Side-chain changes in a minibinder against a DUF2867 protein

The target was a DUF2867 domain-containing protein from a Hyphomicrobiales bacterium, possibly a single domain of it. Its site combined helices rich in aromatic and aliphatic side chains with neighbouring strands and loops.

Target sequence: MAYVREVEIAQKDIDRILSGADFADNFIAMVDDQEITLEQAARRSFDVSPKWIEVLLAIRNIVVKPFGLRGASEEVKRLKSLPKEEVFGFFPVISQSPNEIILGFDDTHLDFRIRIYFQQIGDQKGICAATIVKTHNLFGRIYMFFVKPFHRVIVPAMLKQVR

Starting binder sequence: SEKEEIMKFLLKALNGMVTGAGGAYYYKENGVTDEEIEKEVQEIMKDLSPELRALVKFMLAMRDLFKEKLKEEEQ

Predicted complex (target, then binder):
Amino acid sequence: MAYVREVEIAQKDIDRILSGADFADNFIAMVDDQEITLEQAARRSFDVSPKWIEVLLAIRNIVVKPFGLRGASEEVKRLKSLPKEEVFGFFPVISQSPNEIILGFDDTHLDFRIRIYFQQIGDQKGICAATIVKTHNLFGRIYMFFVKPFHRVIVPAMLKQVR
Amino acid sequence: SEKEEIMKFLLKALNGMVTGAGGAYYYKENGVTDEEIEKEVQEIMKDLSPELRALVKFMLAMRDLFKEKLKEEEQ
């Protein structure tokens, strides 16, 4: 059974993905299928949301209604309307190769990356999701303040679906 | 307007919470702690409309719930 763990990420890898980053973590889940490709493993992990995350999305939709914003609902629709190869779960693709998938976005408050790759542990391989963030200002740091506990619950929950 | 920009930011942060879009650790020393950021959030709340203040309070409550969930999973 795959078990999700937090593992270290090398400074050189952080710097390559997002120079000047001020947040990083890395989670690994062991993969049962030794023949699975990186894209297949990433799809198993991120393309299906656990039911409790779907509840969170529904709660978000209720909460944003009084503010009259089409943007929250429209953003979800826009992501779902993108070609499947341009999105993994909630995250737009920046680059993709057989050995590495980089997801993320940039905005005025922060730049965000997830690096998805395989790492060998003994005789088995694991799928890693390294999250790397560079905040630009106080609001970027406020964003991270709110998001950090959710990230630490959600990303492991997504990764363990690789099985 | 400034009020509209703060509203857009808060809704973006709420979306980041429910999707988990962010990292957990300060791997570089930048001198800012969660306690310091929370103080900034409290100061910002003082100048918000009642509706936006309620949104921030809800986001703080959700954050607290997930922090408790993390403690349970680490045990």
């Amino acid at each position: 059974m795959a078990y999700v763990r937090e593992v270290e990420i090398a400074q050189k890898d952080i710097d390559r993905i997002l120079s000047g980053a001020d947040f990083a973590d890395n989670f690994i889940a062991m993969v049962d299928d030794q023949e699975i490709t990186l894209e297949q493993a990433a799809r198993r992990s991120f393309d299906v949301s656990p039911k409790w995350i779907e509840v969170l999305l529904a709660i978000r939709n209720i909460v944003v209604k009084p503010f009259g914003l089409r943007g929250a609902s429209e953003e979800v629709k826009r992501l779902k309307s993108l070609p499947k190869e341009e999105v993994f779960g909630f995250f737009p693709v920046i680059s993709q190769s057989p050995n590495e998938i980089i997801l993320g976005f940039d905005d005025t408050h922060l730049d965000f990356r997830i690096r998805i790759y395989f790492q060998q542990i003994g005789d088995q391989k694991g799928i890693c999701a390294a999250t790397i963030v560079k905040t630009h200002n106080l609001f970027g740091r406020i964003y991270m303040f709110f998001v950090k506990p959710f990230h630490r619950v959600i990303v492991p929950a997504m990764l363990k679906q690789v099985r | 307007s400034e009020k509209e920009e703060i509203m857009k930011f808060l809704l973006k942060a709420l979306n980041g919470m429910v999707t988990g879009a962010g990292g957990a650790y300060y791997y570089k020393e930048n001198g800012v702690t969660d306690e310091e950021i929370e103080k900034e959030v409290q100061e910002i709340m003082k100048d918000l409309s009642p509706e936006l203040r309620a949104l921030v309070k809800f986001m703080l409550a959700m954050r607290d719930l997930f922090k408790e969930k993390l403690k349970e999973e680490e045990q």

The 75-residue binder had three helices, with a long loop joining the first two. Each candidate was made from the best design so far, and every change refers to a binder residue. Nothing was tested at the bench; all structures and effects on binding were computed.

1. F9L and G20Y were made together. Binder F9, in helix 1, had rested against target H109, F139, I142 and Y143, and the backbone of loop residue G20 had hydrogen-bonded to target H151. Carrying both, the binder formed a far weaker predicted interaction than the starting design, which was retained. No reliable pose emerged. Tyrosine may have crowded the loop, or leucine may have underfilled an aromatic patch.

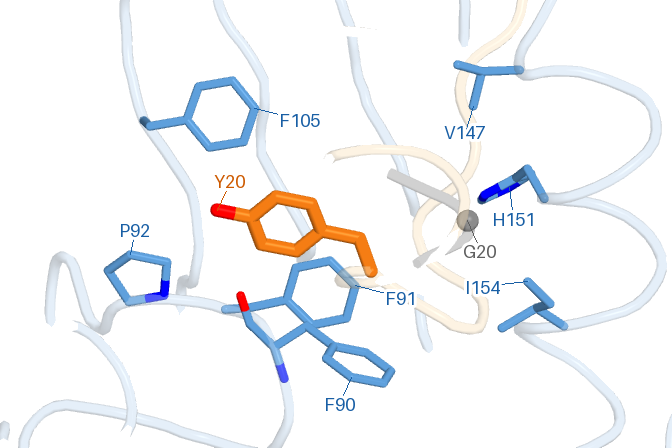
G20Y overlaid on the earlier pose near target F90, F91 and H151, with the old side chain gray, the new one orange and target residues blue. In every panel, a dashed line is a polar contact in that particular model; only those that persist from model to model count as bonds in the text.

2. G22P altered a loop glycine whose backbone bonded to target H151, and I37V shortened a helix 2 residue lying against target R141, I142 and F145. Given this pair, predicted binding dropped steeply. The binder could not be placed with confidence. Proline restricts the backbone and lacks an amide hydrogen, so it plausibly distorted the loop, although valine may also have loosened the packing.

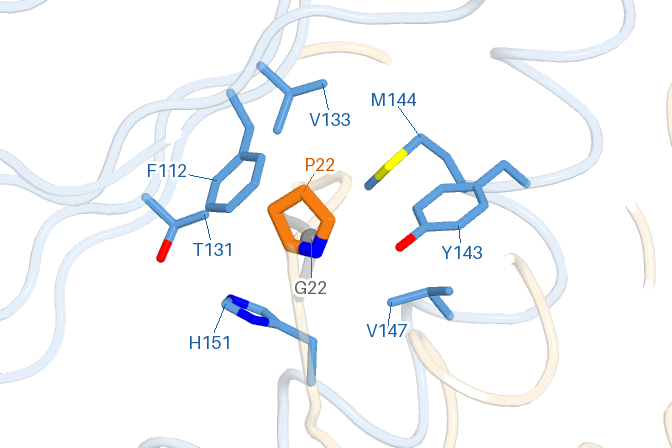
G22P among target F112, Y143, M144 and H151.

3. L14K, Y26F and M59F were combined. Binder L14 in helix 1 had touched target R60 and V63, loop residue Y26 target F23, and M59 in helix 3 target F146. Benchmarked against the starting design, the candidate ranked far lower for predicted binding. Its pose was uncertain. A lysine in a hydrophobic contact beside an arginine was a likely liability, but was not tested alone.

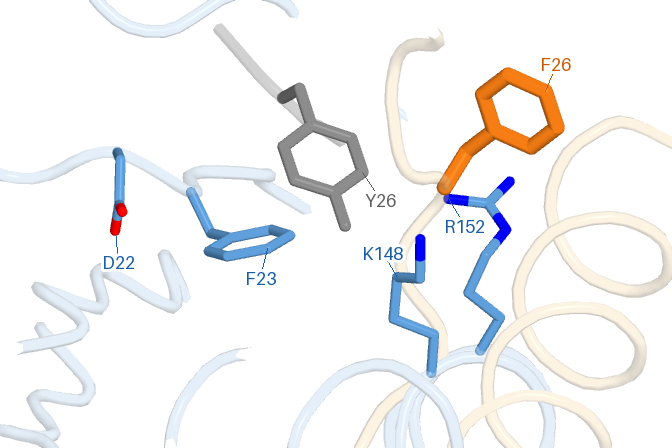
Y26F overlaid on the earlier pose beside target D22, F23, K148 and R152.

4. F9E replaced the helix 1 ring that met target H109, F139, I142 and Y143, while Y27H replaced a loop tyrosine lying on target F23. With these installed, the binder was expected to be far inferior. No dependable complex was obtained. Burying a carboxylate among largely nonpolar residues was probably costly, and histidine may have added to the loss.

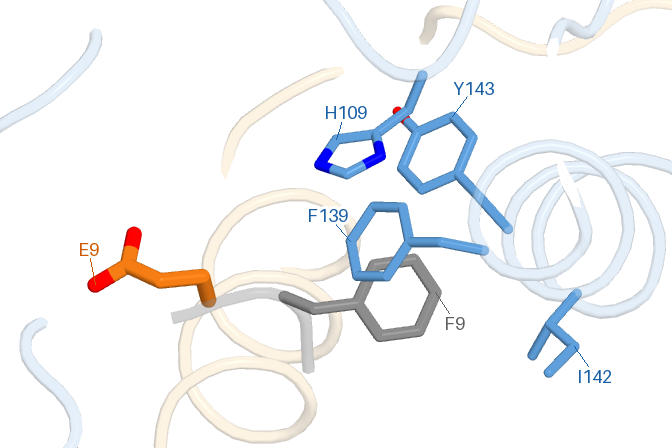
F9E with target H109, F139, I142 and Y143.

5. T19L, A21F and F66M changed helix 1, the loop and helix 3, respectively. T19 had touched target F90; A21 had touched target F91 and F112 and bonded through its backbone to Y143; F66 had covered target W52, L56, P149, F150 and V153. Carrying all three, the binder formed a much weaker modelled interaction than the starting design. L19 still met target F90, and M66 kept only target P149, F150 and V153. F21 met target F91 and F105 but lost its backbone bond, as did binder A24 with target D25, suggesting that the ring displaced the loop.

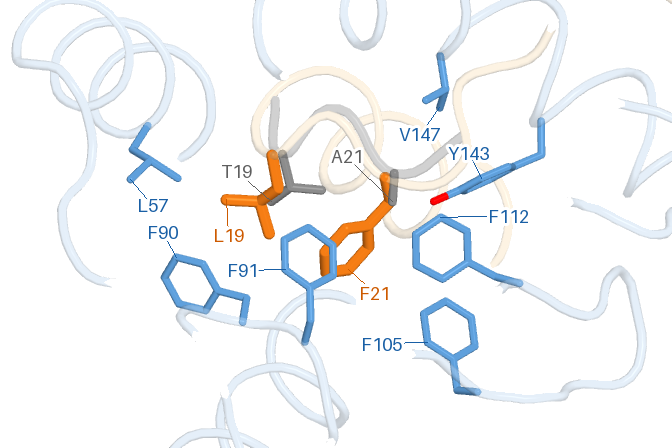
A21F and T19L near target F90, F91, F105 and Y143.

6. G22I replaced the loop glycine bonded to target H151, and K69V replaced a helix 3 lysine resting on target V153. Computed binding fell sharply with these changes. No pose could be trusted. The branched isoleucine may have been too bulky for the loop, and valine is also a poor helix former.

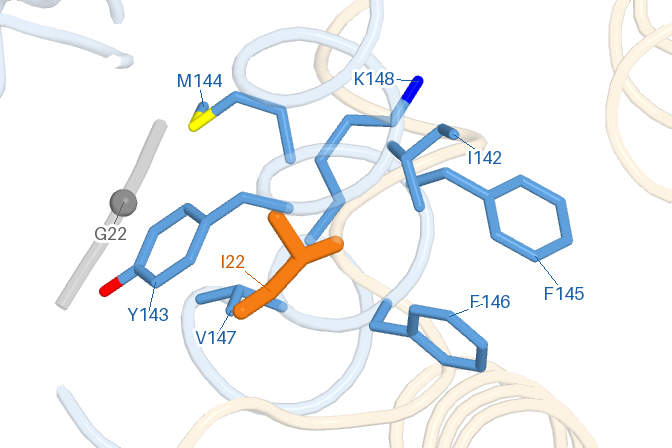
G22I overlaid on the earlier pose near target Y143, M144 and V147.

7. G22A and A24G added one methyl group to the loop and removed another. Binder G22 had bonded to target H151, while binder A24 had bonded to target D25 and touched D25 and R152. Against the starting design, this candidate ranked higher for predicted binding, and both changes were carried forward. A22 traded its hydrogen bond for packing against target F112, Y143 and M144, and G24 kept only its backbone bond. Binder Y27 gained a main-chain bond with target D22, and binder M7 reached target R70, while binder R63 left target P149. Alanine probably filled a small hydrophobic hollow as glycine let the loop settle, though their effects were not separated.

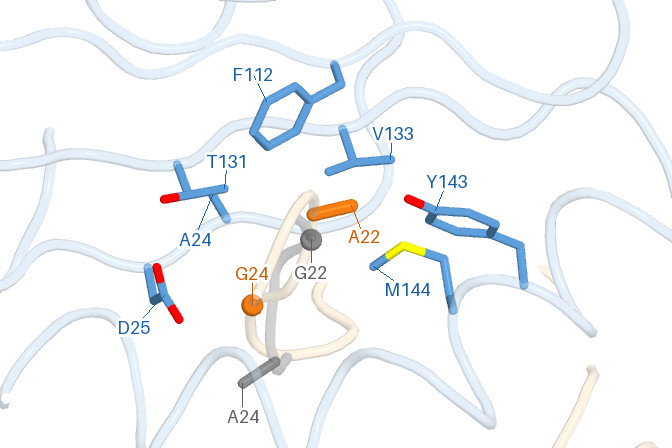
G22A and A24G with target D25, F112, Y143 and M144.

8. E38D shortened a helix 2 residue lying on target F145, and K57E reversed the charge of a helix 3 residue with no persistent target contact. With both installed, the binder was predicted to be far inferior to the best design so far. Its placement was unreliable, so contacts offered no explanation. The charge reversal may have disturbed the binder's own helices.

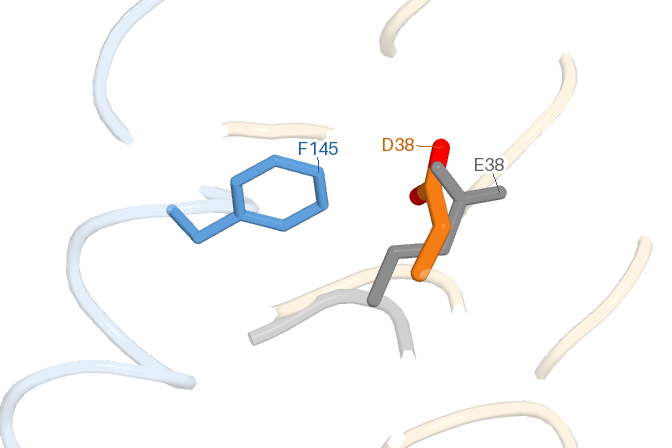
E38D beside target F145.

9. I37Y enlarged the helix 2 residue seated against target R141, I142 and F145, and E74D shortened a helix 3 residue that grazed target R152. Carrying these, the binder formed a far weaker predicted interaction than the best design so far. No clear binding mode resulted. Tyrosine may not have fitted the space that isoleucine occupied.

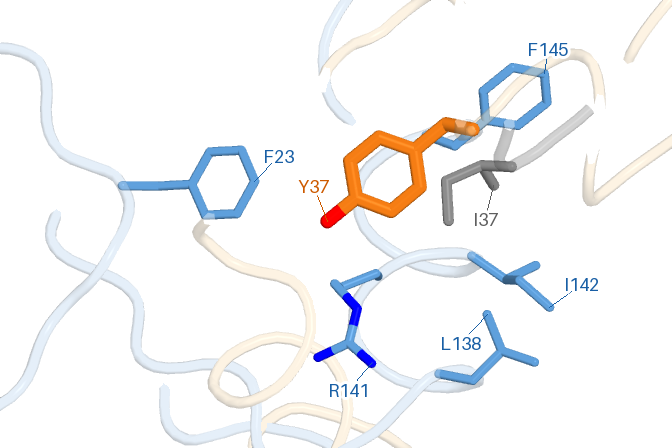
I37Y overlaid on the earlier pose near target R141, I142 and F145.

10. N15D was combined with E38D and K57E. N15, in helix 1, had hydrogen-bonded to target R60, E38 had touched target F145, and K57 had no regular target partner. Given the three changes, predicted binding dropped greatly. The pose was unresolved. Aspartate could in principle pair with arginine, but any such benefit failed to rescue the changes shared with candidate 8.

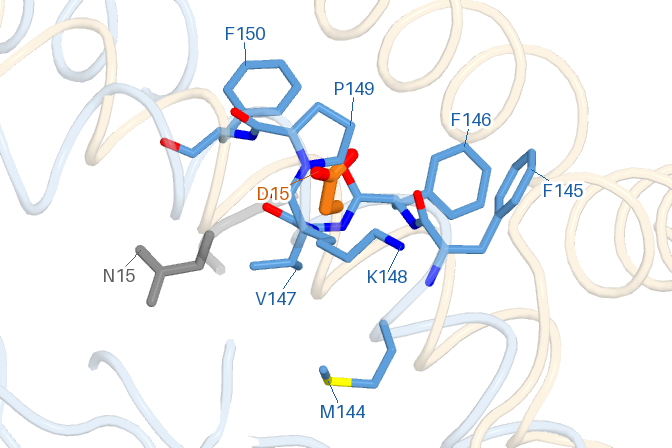
N15D overlaid on the earlier pose, with target M144 through F150 drawn.

11. T19K changed the helix 1 residue on target F90. G23M changed a loop glycine that lightly brushed target F23, A24, D25, T131, V133, M144, K148 and H151. Compared with the best design so far, the candidate ranked far lower for computed binding. It had no convincing pose. So enclosed a glycine probably left no room for methionine, and lysine may have suited its aromatic neighbour poorly.

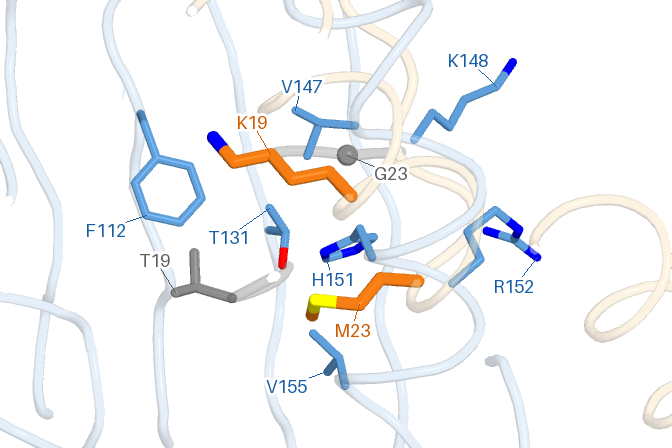
G23M and T19K overlaid on the earlier pose near target F112, T131, K148 and H151.

12. E29P was made with E38D and F66M. Loop residue E29 had no lasting target contact, E38 lay on target F145, and F66 covered target W52, L56, P149, F150 and V153. With these installed, the binder was predicted to be superior, and it became the best design so far. P29 remained free of steady contact, D38 still met target F145, and M66 kept target P149, F150 and V153, while binder M7 left target R70. These contacts did not explain the gain; proline may have stiffened the loop. The result made K57E the likelier problem in candidates 8 and 10, and A21F or T19L in candidate 5.

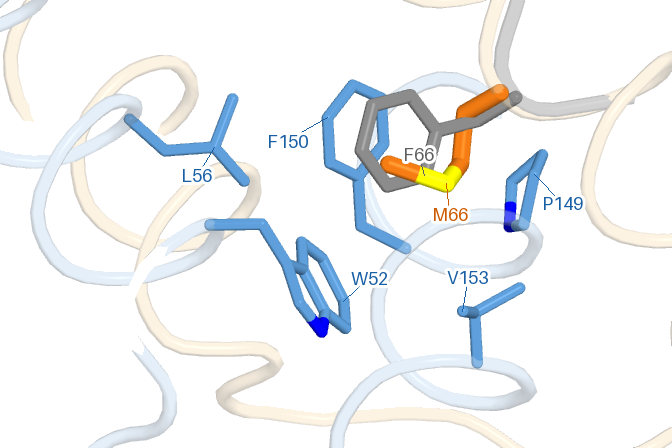
F66M with target W52, L56, P149, F150 and V153.

13. N15F, A21S and E51R were combined. N15 had bonded to target R60, A21 had touched target F91 and bonded to Y143, and E51 in helix 3 had skimmed target F67. Carrying these, the binder formed a weaker modelled interaction than the best design so far. F15 lay against target R60 and E75 without the hydrogen bond, and S21 kept its backbone bond but lost target F91. R51 touched target F67 and bonded to the backbone of P66. Binder L11 gained a backbone bond to target R60, binder A22 met target M144, and binder F58 left target I59. The losses at positions 15 and 21 may have outweighed the additions.

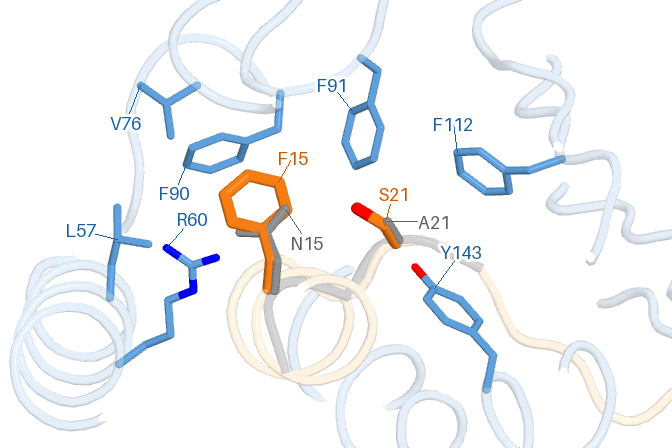
N15F and A21S near target R60, F91 and Y143.

14. G24A and M66F restored starting residues, alongside K69Q. G24 had bonded to target D25, M66 had touched target P149, F150 and V153, and K69 target W52 and V153. Predicted binding, given this set, fell a long way. No pose was well defined. The restored residues may have fitted poorly with the changes since adopted, or glutamine may have packed less well than lysine.

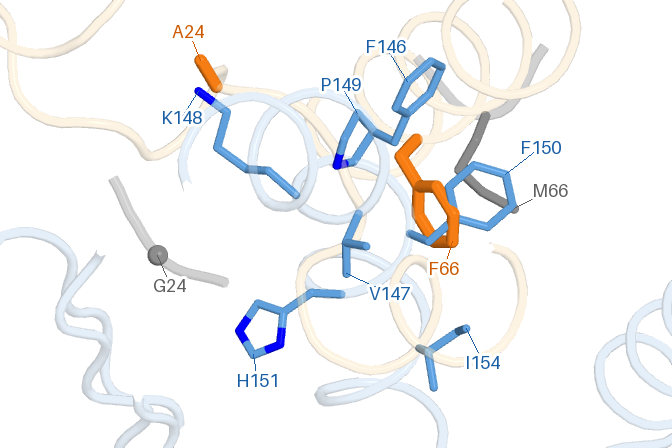
M66F and G24A overlaid on the earlier pose near target P149, F150 and H151.

15. R63Y and M66F both lay in helix 3. R63 had rested on target F145 and F146 and bonded to the F145 backbone, while M66 had met target P149, F150 and V153. Benchmarked against the best design so far, the candidate ranked far lower for predicted binding. Its position on the target was doubtful. Losing the arginine's hydrogen bond was one plausible cause, and M66F, shared with candidate 14, another.

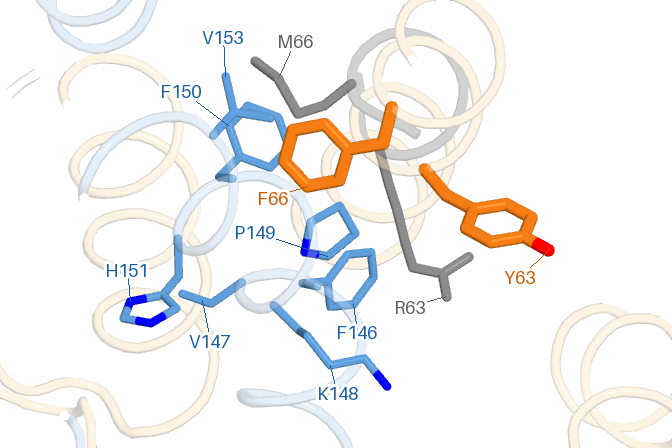
M66F and R63Y overlaid on the earlier pose near target F146, P149, F150 and V153.

16. N15W, G24Y and K28A were introduced together. N15 had bonded to target R60 and G24 to target D25, while loop residue K28 had only grazed target Q11, A21 and D22. With these installed, the binder was expected to be much poorer than the best design so far. No credible pose was found. The large rings may have obstructed sites where smaller residues had formed hydrogen bonds.

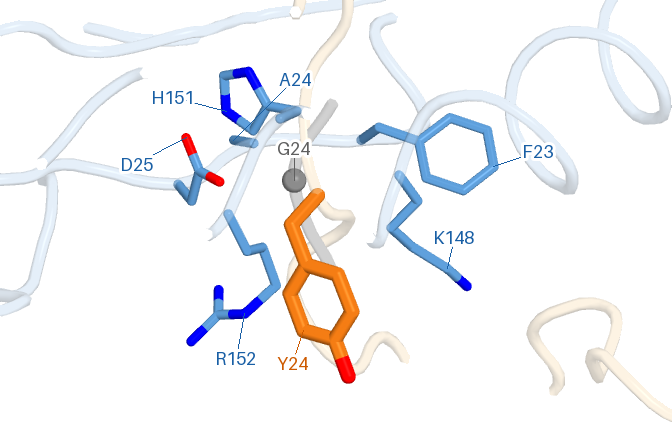
G24Y among target F23, D25, H151 and R152.

17. V32F changed a loop residue on target R141, while L52M and M62Y changed helix 3 residues on target F67 and F150, respectively. Carrying them, the binder formed a far weaker predicted interaction than the best design so far. F32 still met target R141, and Y62 touched target L56 as well as F150. However, M52 scarcely reached target F67, and binder M7 lost it. Poorer coverage of that ring may have contributed, although these modest shifts did not fully explain so large a loss.

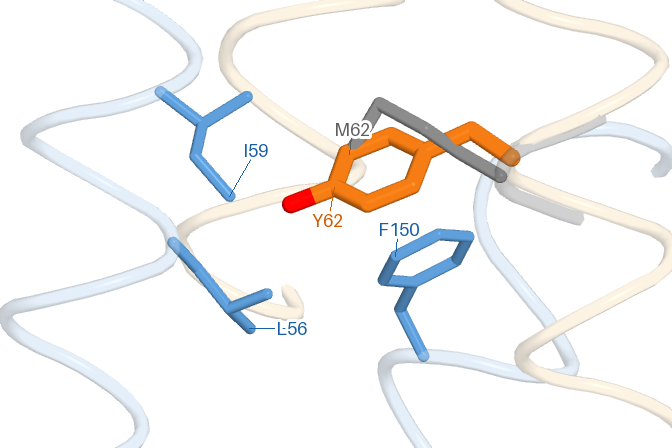
M62Y with target L56, I59 and F150.

Candidate 12 was the best design overall. It carried G22A, A24G, E29P, E38D and F66M, had a confidently modelled interface, and ranked far above the start for predicted binding.

Final binder sequence: SEKEEIMKFLLKALNGMVTGAAGGYYYKPNGVTDEEIDKEVQEIMKDLSPELRALVKFMLAMRDLMKEKLKEEEQ

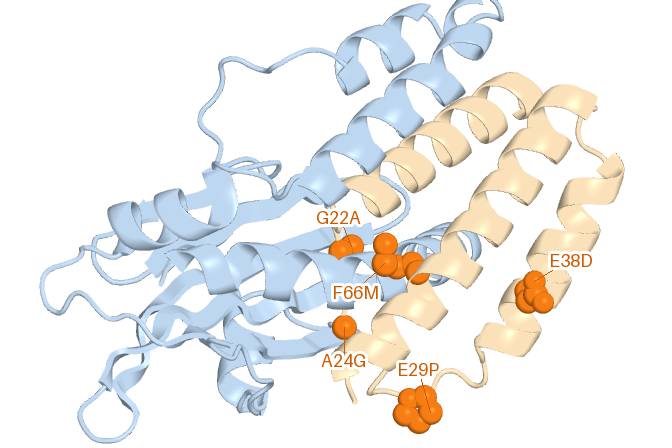
The final complex, with the target pale blue, the binder pale orange and side chains that differ from the start as orange spheres.

The predictions favored a closely fitting loop of small residues at binder positions 20 to 24. Glycines at 20 and 24 made backbone bonds to target H151 and D25, with another glycine retained at 23. Alanine at 21 met target F91, and alanine at 22 met target F112 and Y143. Binder Y25 and Y27 added main-chain bonds to target A24 and D22.

Around this loop, the favored surface was mostly hydrophobic. Binder F9 and I37 flanked target I142, binder M7, L11, L52 and L55 covered target F67, and binder M17, M62 and M66 surrounded target F150. Polar anchors linked binder N15 to target R60, binder R63 to the target F145 backbone, and the acidic binder residues D34 and E74 to target K148 and R152. Several of these positions were never varied.

Because changes always came in groups, the cautions remained inferences. The predictions argued against bulky residues or proline at binder positions 20 to 24, charges at 9, 14 or 19, tyrosine at 37 or 63, glutamate at 57, and changes that uncovered target F67.